User: How can a small protein grip a site that mixes strand backbone needing hydrogen bonds, greasy side chains needing cover and scattered charges? The target is DNA replication protein DnaC from Hyphomicrobiales.

Target: MLTNPTIDMLRELGLNGMATAFQELDAQSEARGLEHGEWLAILLEREATMRRQKRFEARARAAKLRHDAQIENADFRAARGLDRNLFMALAGCDWIRKHHSLLITGPAGVGKSWLACALGHKACREDFSVAYHRVPRLFATLALARGDGRYGRILKSLAKTDLLILD

Starting minibinder: DPDRIEIHPLPDAALVDLNSSVIDPSRAEGGFKPYPVIDPDGRPRFLFIPADASPAEVAAARARGPGLRPLTDEDDRRLAAQ

Backbone model:
């Protein structure tokens, strides 16, 4: 099938978001009234959005968060005792930039892991690297890794992570 | 209140801890490195020490943790069986 040379070049350069936006705009009659700067801004915004989404998906996949938890879905009635203002401030991720820690305590099964994963997902959206580990499993992995030479590599990976969640 | 979720902000690390780690409160730019240890109850934990700490500072931080000790080959065998 014949293709548009501009779209082909955008894809060749790895600008797939721009290529898709170009196709969509080119198909719309109302786009004919846009100035070149407006067209370029739309293309750039689509590319930036697509790259942010791809980075988020890669970080979230690498983080191995056990809950599909989103900040927006937090139930403050079920999370008895949780300070809403504190939690929403933590969702801003400034505490990660400042290298602060959080200790989340409470009885087993009350949603601690869910809340930690929600913060982890938000951190992934904000371009932080995240790693989630259940501590007993992590130590079993480390013990086996001494035997096959992966031990130091795993510890270095933990140290490089912007946000480490230990459960 | 044993039925409540509590969040305790702590300085000096980008870490969420669900009762499983020991954190050295010393501040350091550039983050922390985890050091596996065994606590007095025989449970595995991480001691987090500033990434820019010298070997002498690491040794001092490890000595300050009462009852914390390095893992042995026996500990590794026990933990690998989990």
């Amino acid at each position: 099938m014949l293709t548009n040379p501009t779209i082909d070049m955008l894809r060749e350069l790895g600008l797939n978001g721009m290529a898709t936006a170009f196709q969509e705009l080119d198909a719309q009659s109302e786009a004919r009234g846009l100035e070149h700067g407006e067209w370029l801004a739309i293309l750039l915004e689509r590319e930036a959005t697509m790259r942010r989404q791809k980075r988020f998906e890669a970080r979230a996949r690498a983080a191995k968060l056990r809950h599909d938890a989103q900040i927006e879905n937090a139930d403050f009635r079920a999370a008895r005792g949780l300070d809403r203002n504190l939690f929403m401030a933590l969702a801003g991720c400034d505490w990660i930039r400042k290298h602060h820690s959080l200790l989340i305590t409470g009885p087993a099964g009350v949603g601690k892991s869910w809340l930690a994963c929600a913060l982890g997902h938000k951190a992934c959206r904000e371009d932080f690297s995240v790693a989630y580990h259940r501590v007993p499993r992590l130590f079993a992995t480390l013990a086996l890794a001494r035997g096959d030479g992966r031990y130091g590599r795993i510890l270095k990976s933990l140290a490089k992570t912007d946000l480490l969640i230990l459960d | 209140d044993p039925d409540r979720i509590e969040i305790h902000p702590l300085p000096d690390a980008a870490l969420v801890d669900l009762n499983s780690s020991v954190i050295d409160p010393s501040r350091a730019e550039g983050g922390f490195k985890p050091y596996p240890v065994i606590d007095p109850d025989g449970r595995p934990r991480f001691l987090f020490i500033p990434a820019d700490a010298s070997p002498a500072e690491v040794a001092a931080a490890r000595a300050r943790g009462p009852g914390l000790r390095p893992l042995t080959d026996e500990d590794d065998r026990r933990l690998a069986a989990q």

Reply: It has to combine backbone pairing with side-chain fit. This binder hydrogen-bonds to the target's strands and lays nonpolar groups against its helices. All structures and binding effects here are inferred by computation, not observed.

User: With that design as the baseline, what does the step L18P/D76L do?

Reply: Predicted binding is about unchanged, so the baseline stays. Binder Pro18, lacking a backbone NH, loses leucine's hydrogen bond to target Leu166. Binder Leu76 trades a salt bridge with target Arg146 for contact with target Leu142, Ala143 and Tyr151. The binder shifts and forms other backbone bonds, which may compensate.

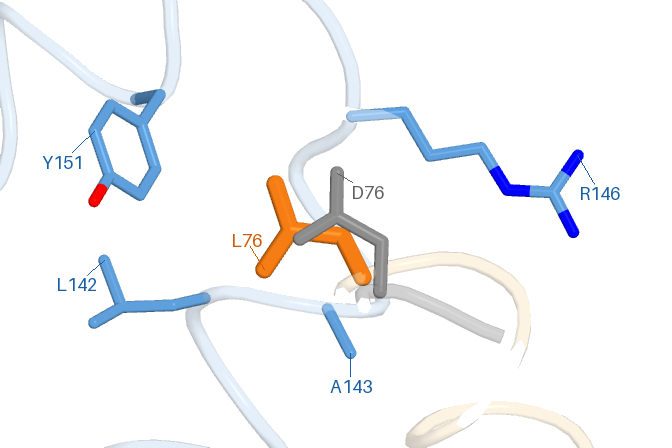
D76L, with the old side chain gray, the new one orange and target Leu142, Ala143, Arg146 and Tyr151 blue. Only one of the repeated predictions is pictured each time, with dashes for its possible hydrogen bonds; a bond that most other predictions lack is treated as absent in the text.

User: What about D24Q/Y35E?

Reply: It ranks better and becomes the baseline. Binder Asp24 has no lasting partner, whereas Gln24, in a shifted pose, hydrogen-bonds to the backbone of target Ile96 and Asp162. A neutral hydrogen-bond donor plausibly suits this spot better than an acid. Binder position 35 stays uninvolved, though neither swap is tested alone.

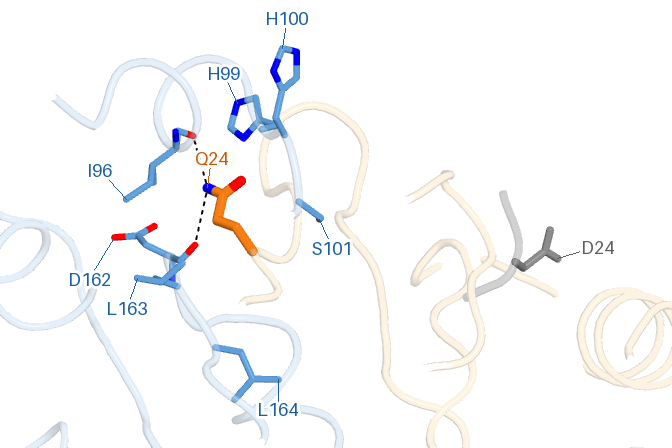
D24Q near target Ile96, Asp162 and Leu163, with the old binder laid onto the new pose.

User: And F32I/D76K?

Reply: This scores far below the baseline. Binder Phe32 has no stable contact to lose, but Lys76 replaces the acid paired with target Arg146, so charge repulsion is a possible cause. The variant cannot be placed reliably, leaving its contacts unknown.

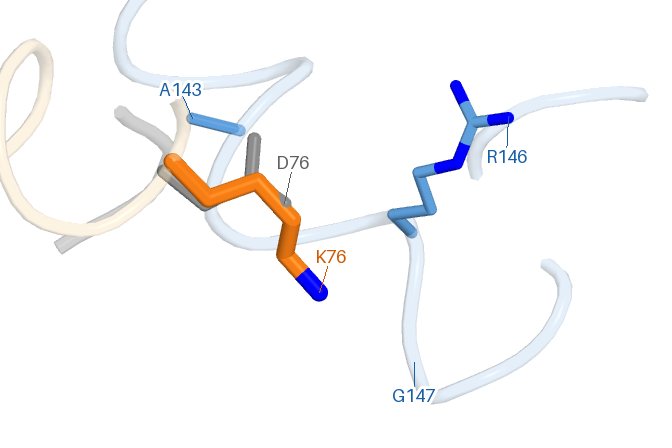
D76K beside target Ala143, Arg146 and Gly147.

User: How does L18M/F46Y fare?

Reply: It is predicted to bind worse, and its placement is uncertain. In the baseline, binder Leu18 only grazes target Asp167, while binder Phe46 nestles among target Leu138, Phe139, Leu142 and Leu166. Tyrosine's hydroxyl may be costly to bury in that oily patch.

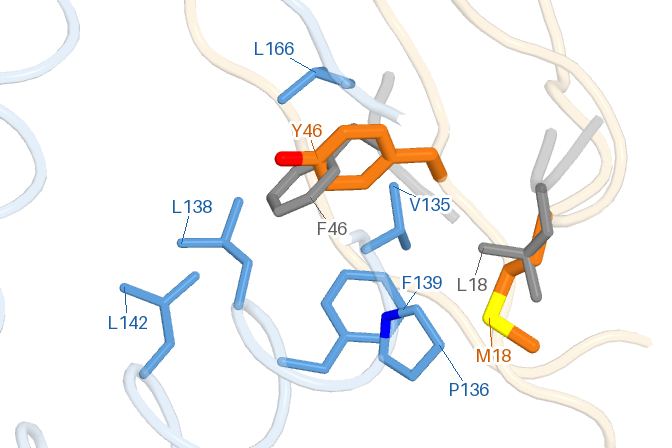
F46Y and L18M, with target Val135, Leu138, Phe139, Leu142 and Leu166.

User: What comes of L10Y/S21T?

Reply: Predicted affinity is higher, and both swaps carry forward. Binder Tyr10 keeps the backbone bond to target Ser101 and adds a hydrogen bond to target His100. Binder Thr21 pairs with target Ile104 instead of Leu166 and hydrogen-bonds to target Asp167. Threonine favors strands and retains a hydroxyl, which may help, but the credit cannot be divided.

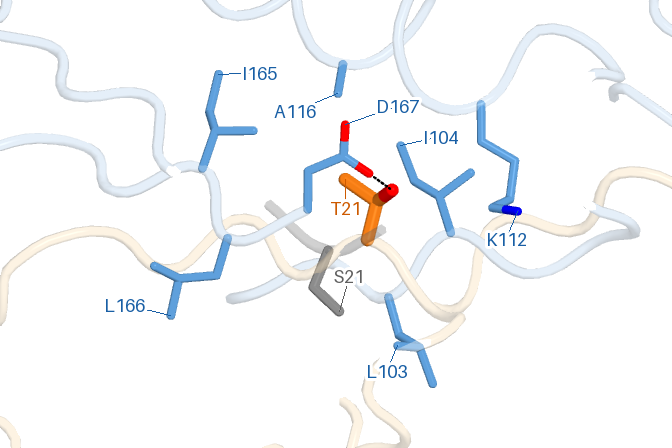
S21T among target Ile104, Leu166 and Asp167.

User: What happens with I23F/F48L?

Reply: That step ranks worse. Binder Phe23 keeps isoleucine's neighbors, including target Trp95 and Ile165, and also reaches target Ile104 and Leu119. Binder Leu48, however, gives up most of the ring's contact with target Leu164 and Leu166. Crowding at the first site or lost cover at the second could be responsible.

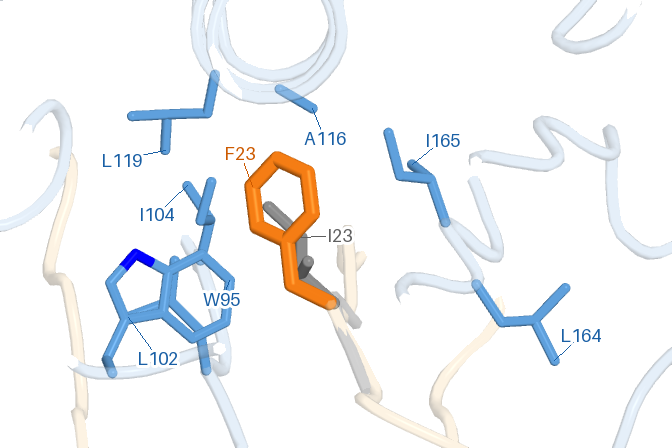
I23F amid target Trp95, Leu102, Ile104, Leu119 and Ile165.

User: And the loop swaps P11V/N19A?

Reply: Predicted binding is reduced. Binder Pro11 lies along target Ser101, Leu102 and Leu103, while valine reaches only the last. Binder Ala19 loses the backbone hydrogen bond to target Lys112. Alanine has the same backbone groups as asparagine, so the loop's shape may have changed.

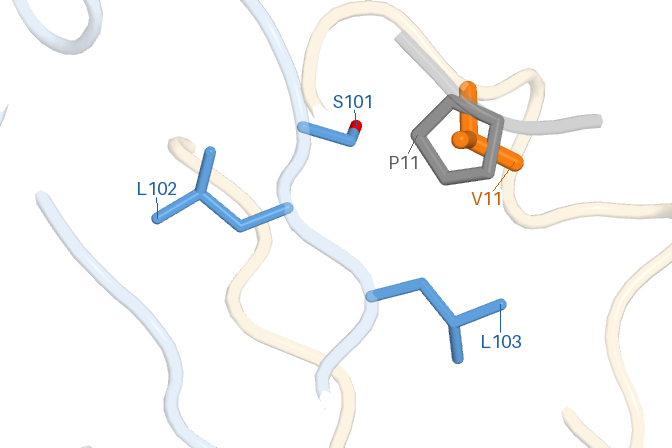
P11V alongside target Ser101, Leu102 and Leu103.

User: What does Y10L/F46R give?

Reply: It ranks far worse, with no dependable bound structure. Binder position 10 loses the side chain bonded to target His100, but returns to a residue tolerated earlier. Suspicion therefore falls on binder Arg46, which would bring a charge into the nonpolar patch around target Phe139.

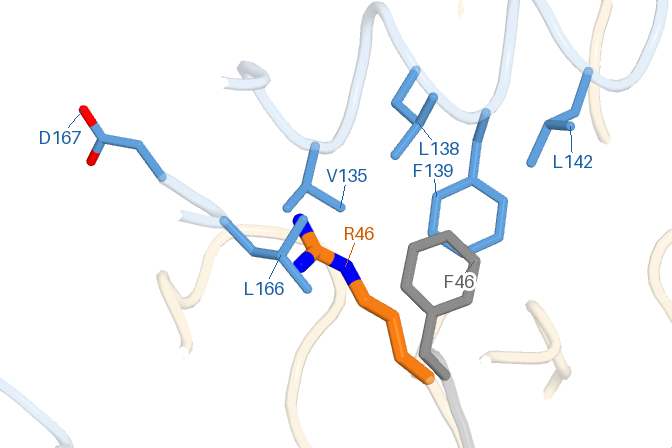
F46R near target Leu138, Phe139, Leu142 and Leu166, with the variant laid onto the earlier design's pose.

User: How about Y10L/A13G/F32L?

Reply: This scores above the baseline and replaces it. Binder Leu10 leaves target His100 to rest against target Ser101 and Leu103, keeping its backbone bond. Binder Gly13 and Leu32 make no persistent contacts, while binder Ser26 gains a hydrogen bond to the backbone of target Leu158. The contacts do not reveal which swap matters.

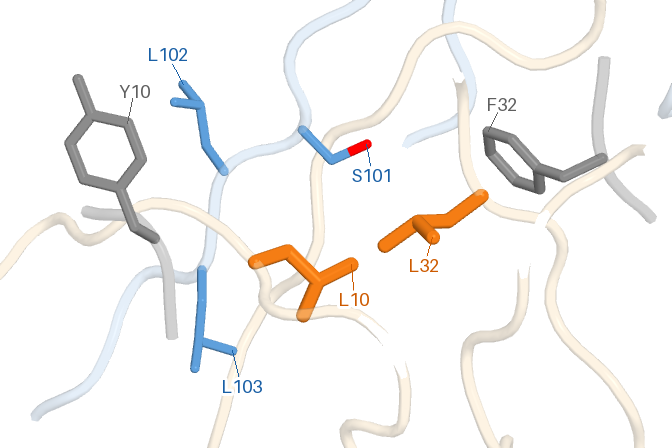
Y10L and F32L, with target Ser101, Leu102 and Leu103 and the old binder laid onto the new pose.

User: What is the effect of Q24Y/R45V?

Reply: Predicted affinity is much higher, making this the baseline. Binder Tyr24 keeps glutamine's backbone pairing with target Leu164, but lies against target Leu164 and Leu166 rather than Ser101. Covering those leucines with a broad ring is a plausible gain. Binder Val45, like the arginine before it, only skims the target, although it could contribute by stabilizing its own strand.

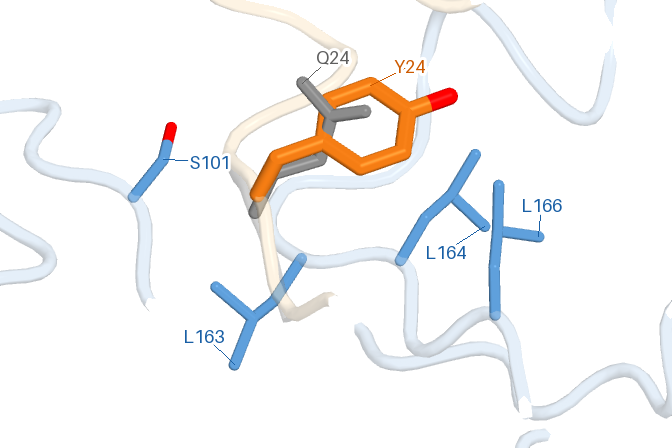
Q24Y beside target Ser101, Leu164 and Leu166.

User: And P36L/P44V?

Reply: The pair is predicted to bind worse. Both binder prolines touch target Phe139. Binder Leu36 keeps that contact and adds target Leu142, but binder Val44 disengages, and binder Val16 loses target Val135 and Leu166. The prolines' rigidity may help hold this face in shape.

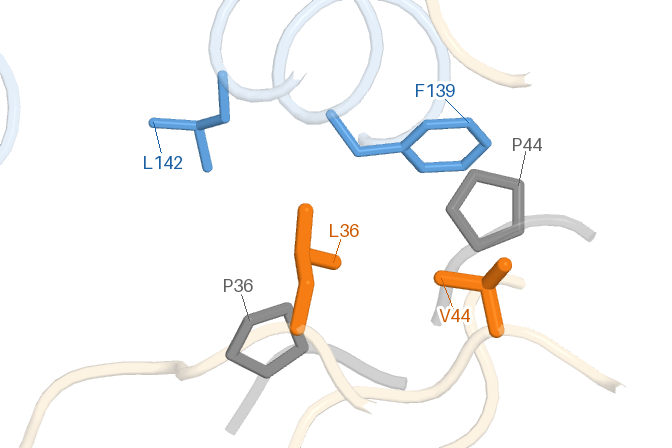
P36L and P44V near target Phe139 and Leu142.

User: Where does V22S/F46R land?

Reply: It scores far below the baseline, and no trustworthy pose emerges. Binder Val22 pairs its backbone with target Leu166, and serine is a poorer strand former. Binder Arg46 again replaces the ring seated against target Val135, Leu138, Phe139 and Leu166. A large drop with a different companion swap strengthens the case against arginine there.

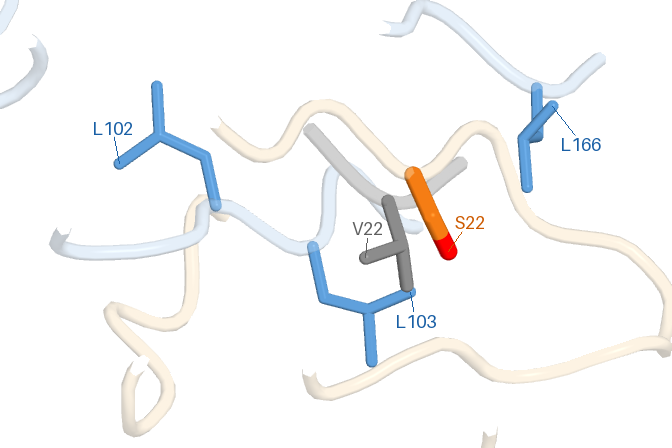
V22S with target Leu102, Leu103 and Leu166.

User: What about E6D/V22L?

Reply: Predicted binding is greatly reduced. Binder Leu22 keeps its bond to target Leu166 and adds contact with target Leu103. But binder Asp6 pairs with target Leu103 instead of Thr105, and binder Ile5 loses its backbone bonds to target Arg80 and Leu82. These conservative swaps appear to disturb the first strand's alignment, though either could be the trigger.

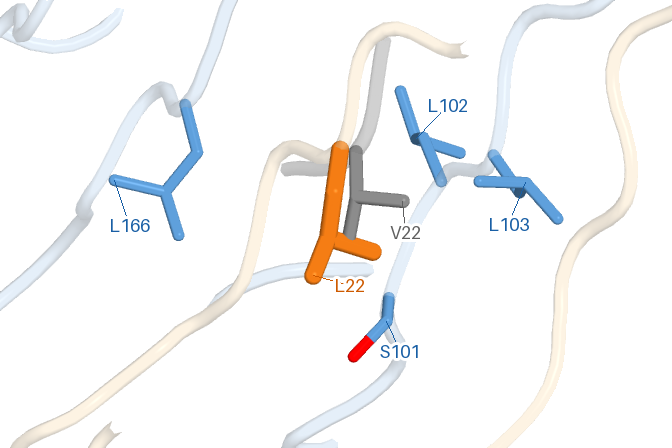
V22L near target Ser101, Leu102, Leu103 and Leu166.

User: How does D1A/D76N compare?

Reply: Its predicted affinity is much lower. Binder Ala1 loses only a faint contact with target Arg80. Binder Asn76 touches target Ala143 but forfeits the salt bridge to target Arg146. That loss may matter because asparagine offers little in return, whereas the earlier leucine variant gains hydrophobic contacts.

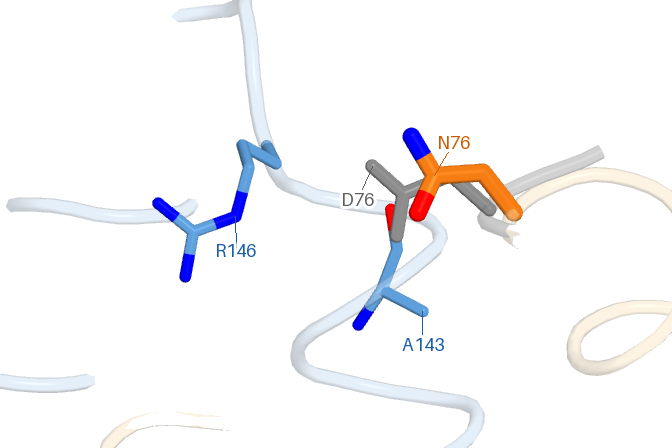
D76N beside target Ala143 and Arg146.

User: And S20G/Y24F/F46L?

Reply: It ranks far worse. Binder Gly20, like serine, only brushes the target, though it may loosen its strand. Binder Phe24 preserves tyrosine's contacts with target Leu164 and Leu166. Binder Leu46 keeps target Phe139 but loses target Val135, Leu138 and Leu166, suggesting an underfilled patch, although no swap is isolated.

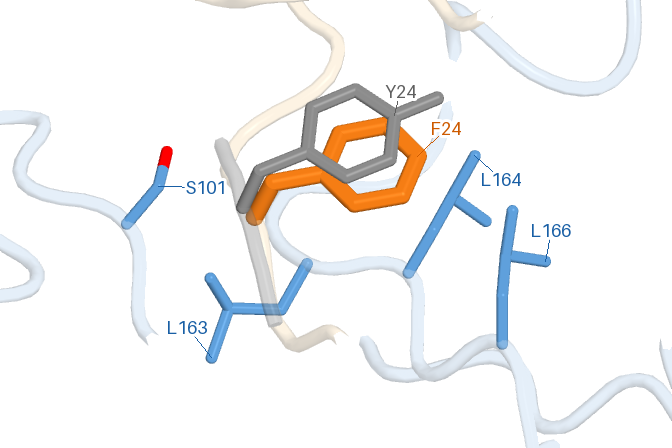
Y24F beside target Ser101, Leu164 and Leu166.

User: Which design is best overall?

Reply: The one from the Q24Y/R45V step, which ranks far better than the start and has a confidently predicted interface. Its net swaps are A13G/S21T/D24Y/F32L/Y35E/R45V.

Final sequence: DPDRIEIHPLPDGALVDLNSTVIYPSRAEGGLKPEPVIDPDGRPVFLFIPADASPAEVAAARARGPGLRPLTDEDDRRLAAQ

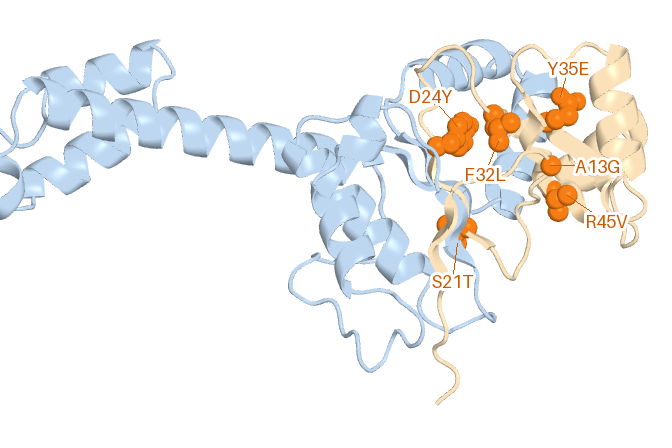
The final complex, with the target pale blue, the binder pale orange and side chains differing from the start as orange spheres.

User: So what does this target want from a binder?

Reply: The predictions favor backbone pairing reinforced by nonpolar cover. Binder Glu6 and His8 pair with target Thr105 and Leu103, with binder Ile5 and Ile7 adding hydrophobic contact. Binder positions 21 to 24 link the target strands containing Ile104 and Leu166. There, the favored pattern is threonine bonding to target Asp167, then valine, isoleucine, and an aromatic ring over target Leu164 and Leu166.

Toward the helices, the predictions favor binder Phe46, Pro36 and Pro44 around target Phe139, with binder Phe48 covering target Leu166 nearby and binder Asp76 facing target Arg146. They argue against charged, more polar or smaller residues at binder position 46, against losing the salt bridge without compensation, and against shifting the first strand's pairing. Since every step combines swaps, each single-position preference remains an inference.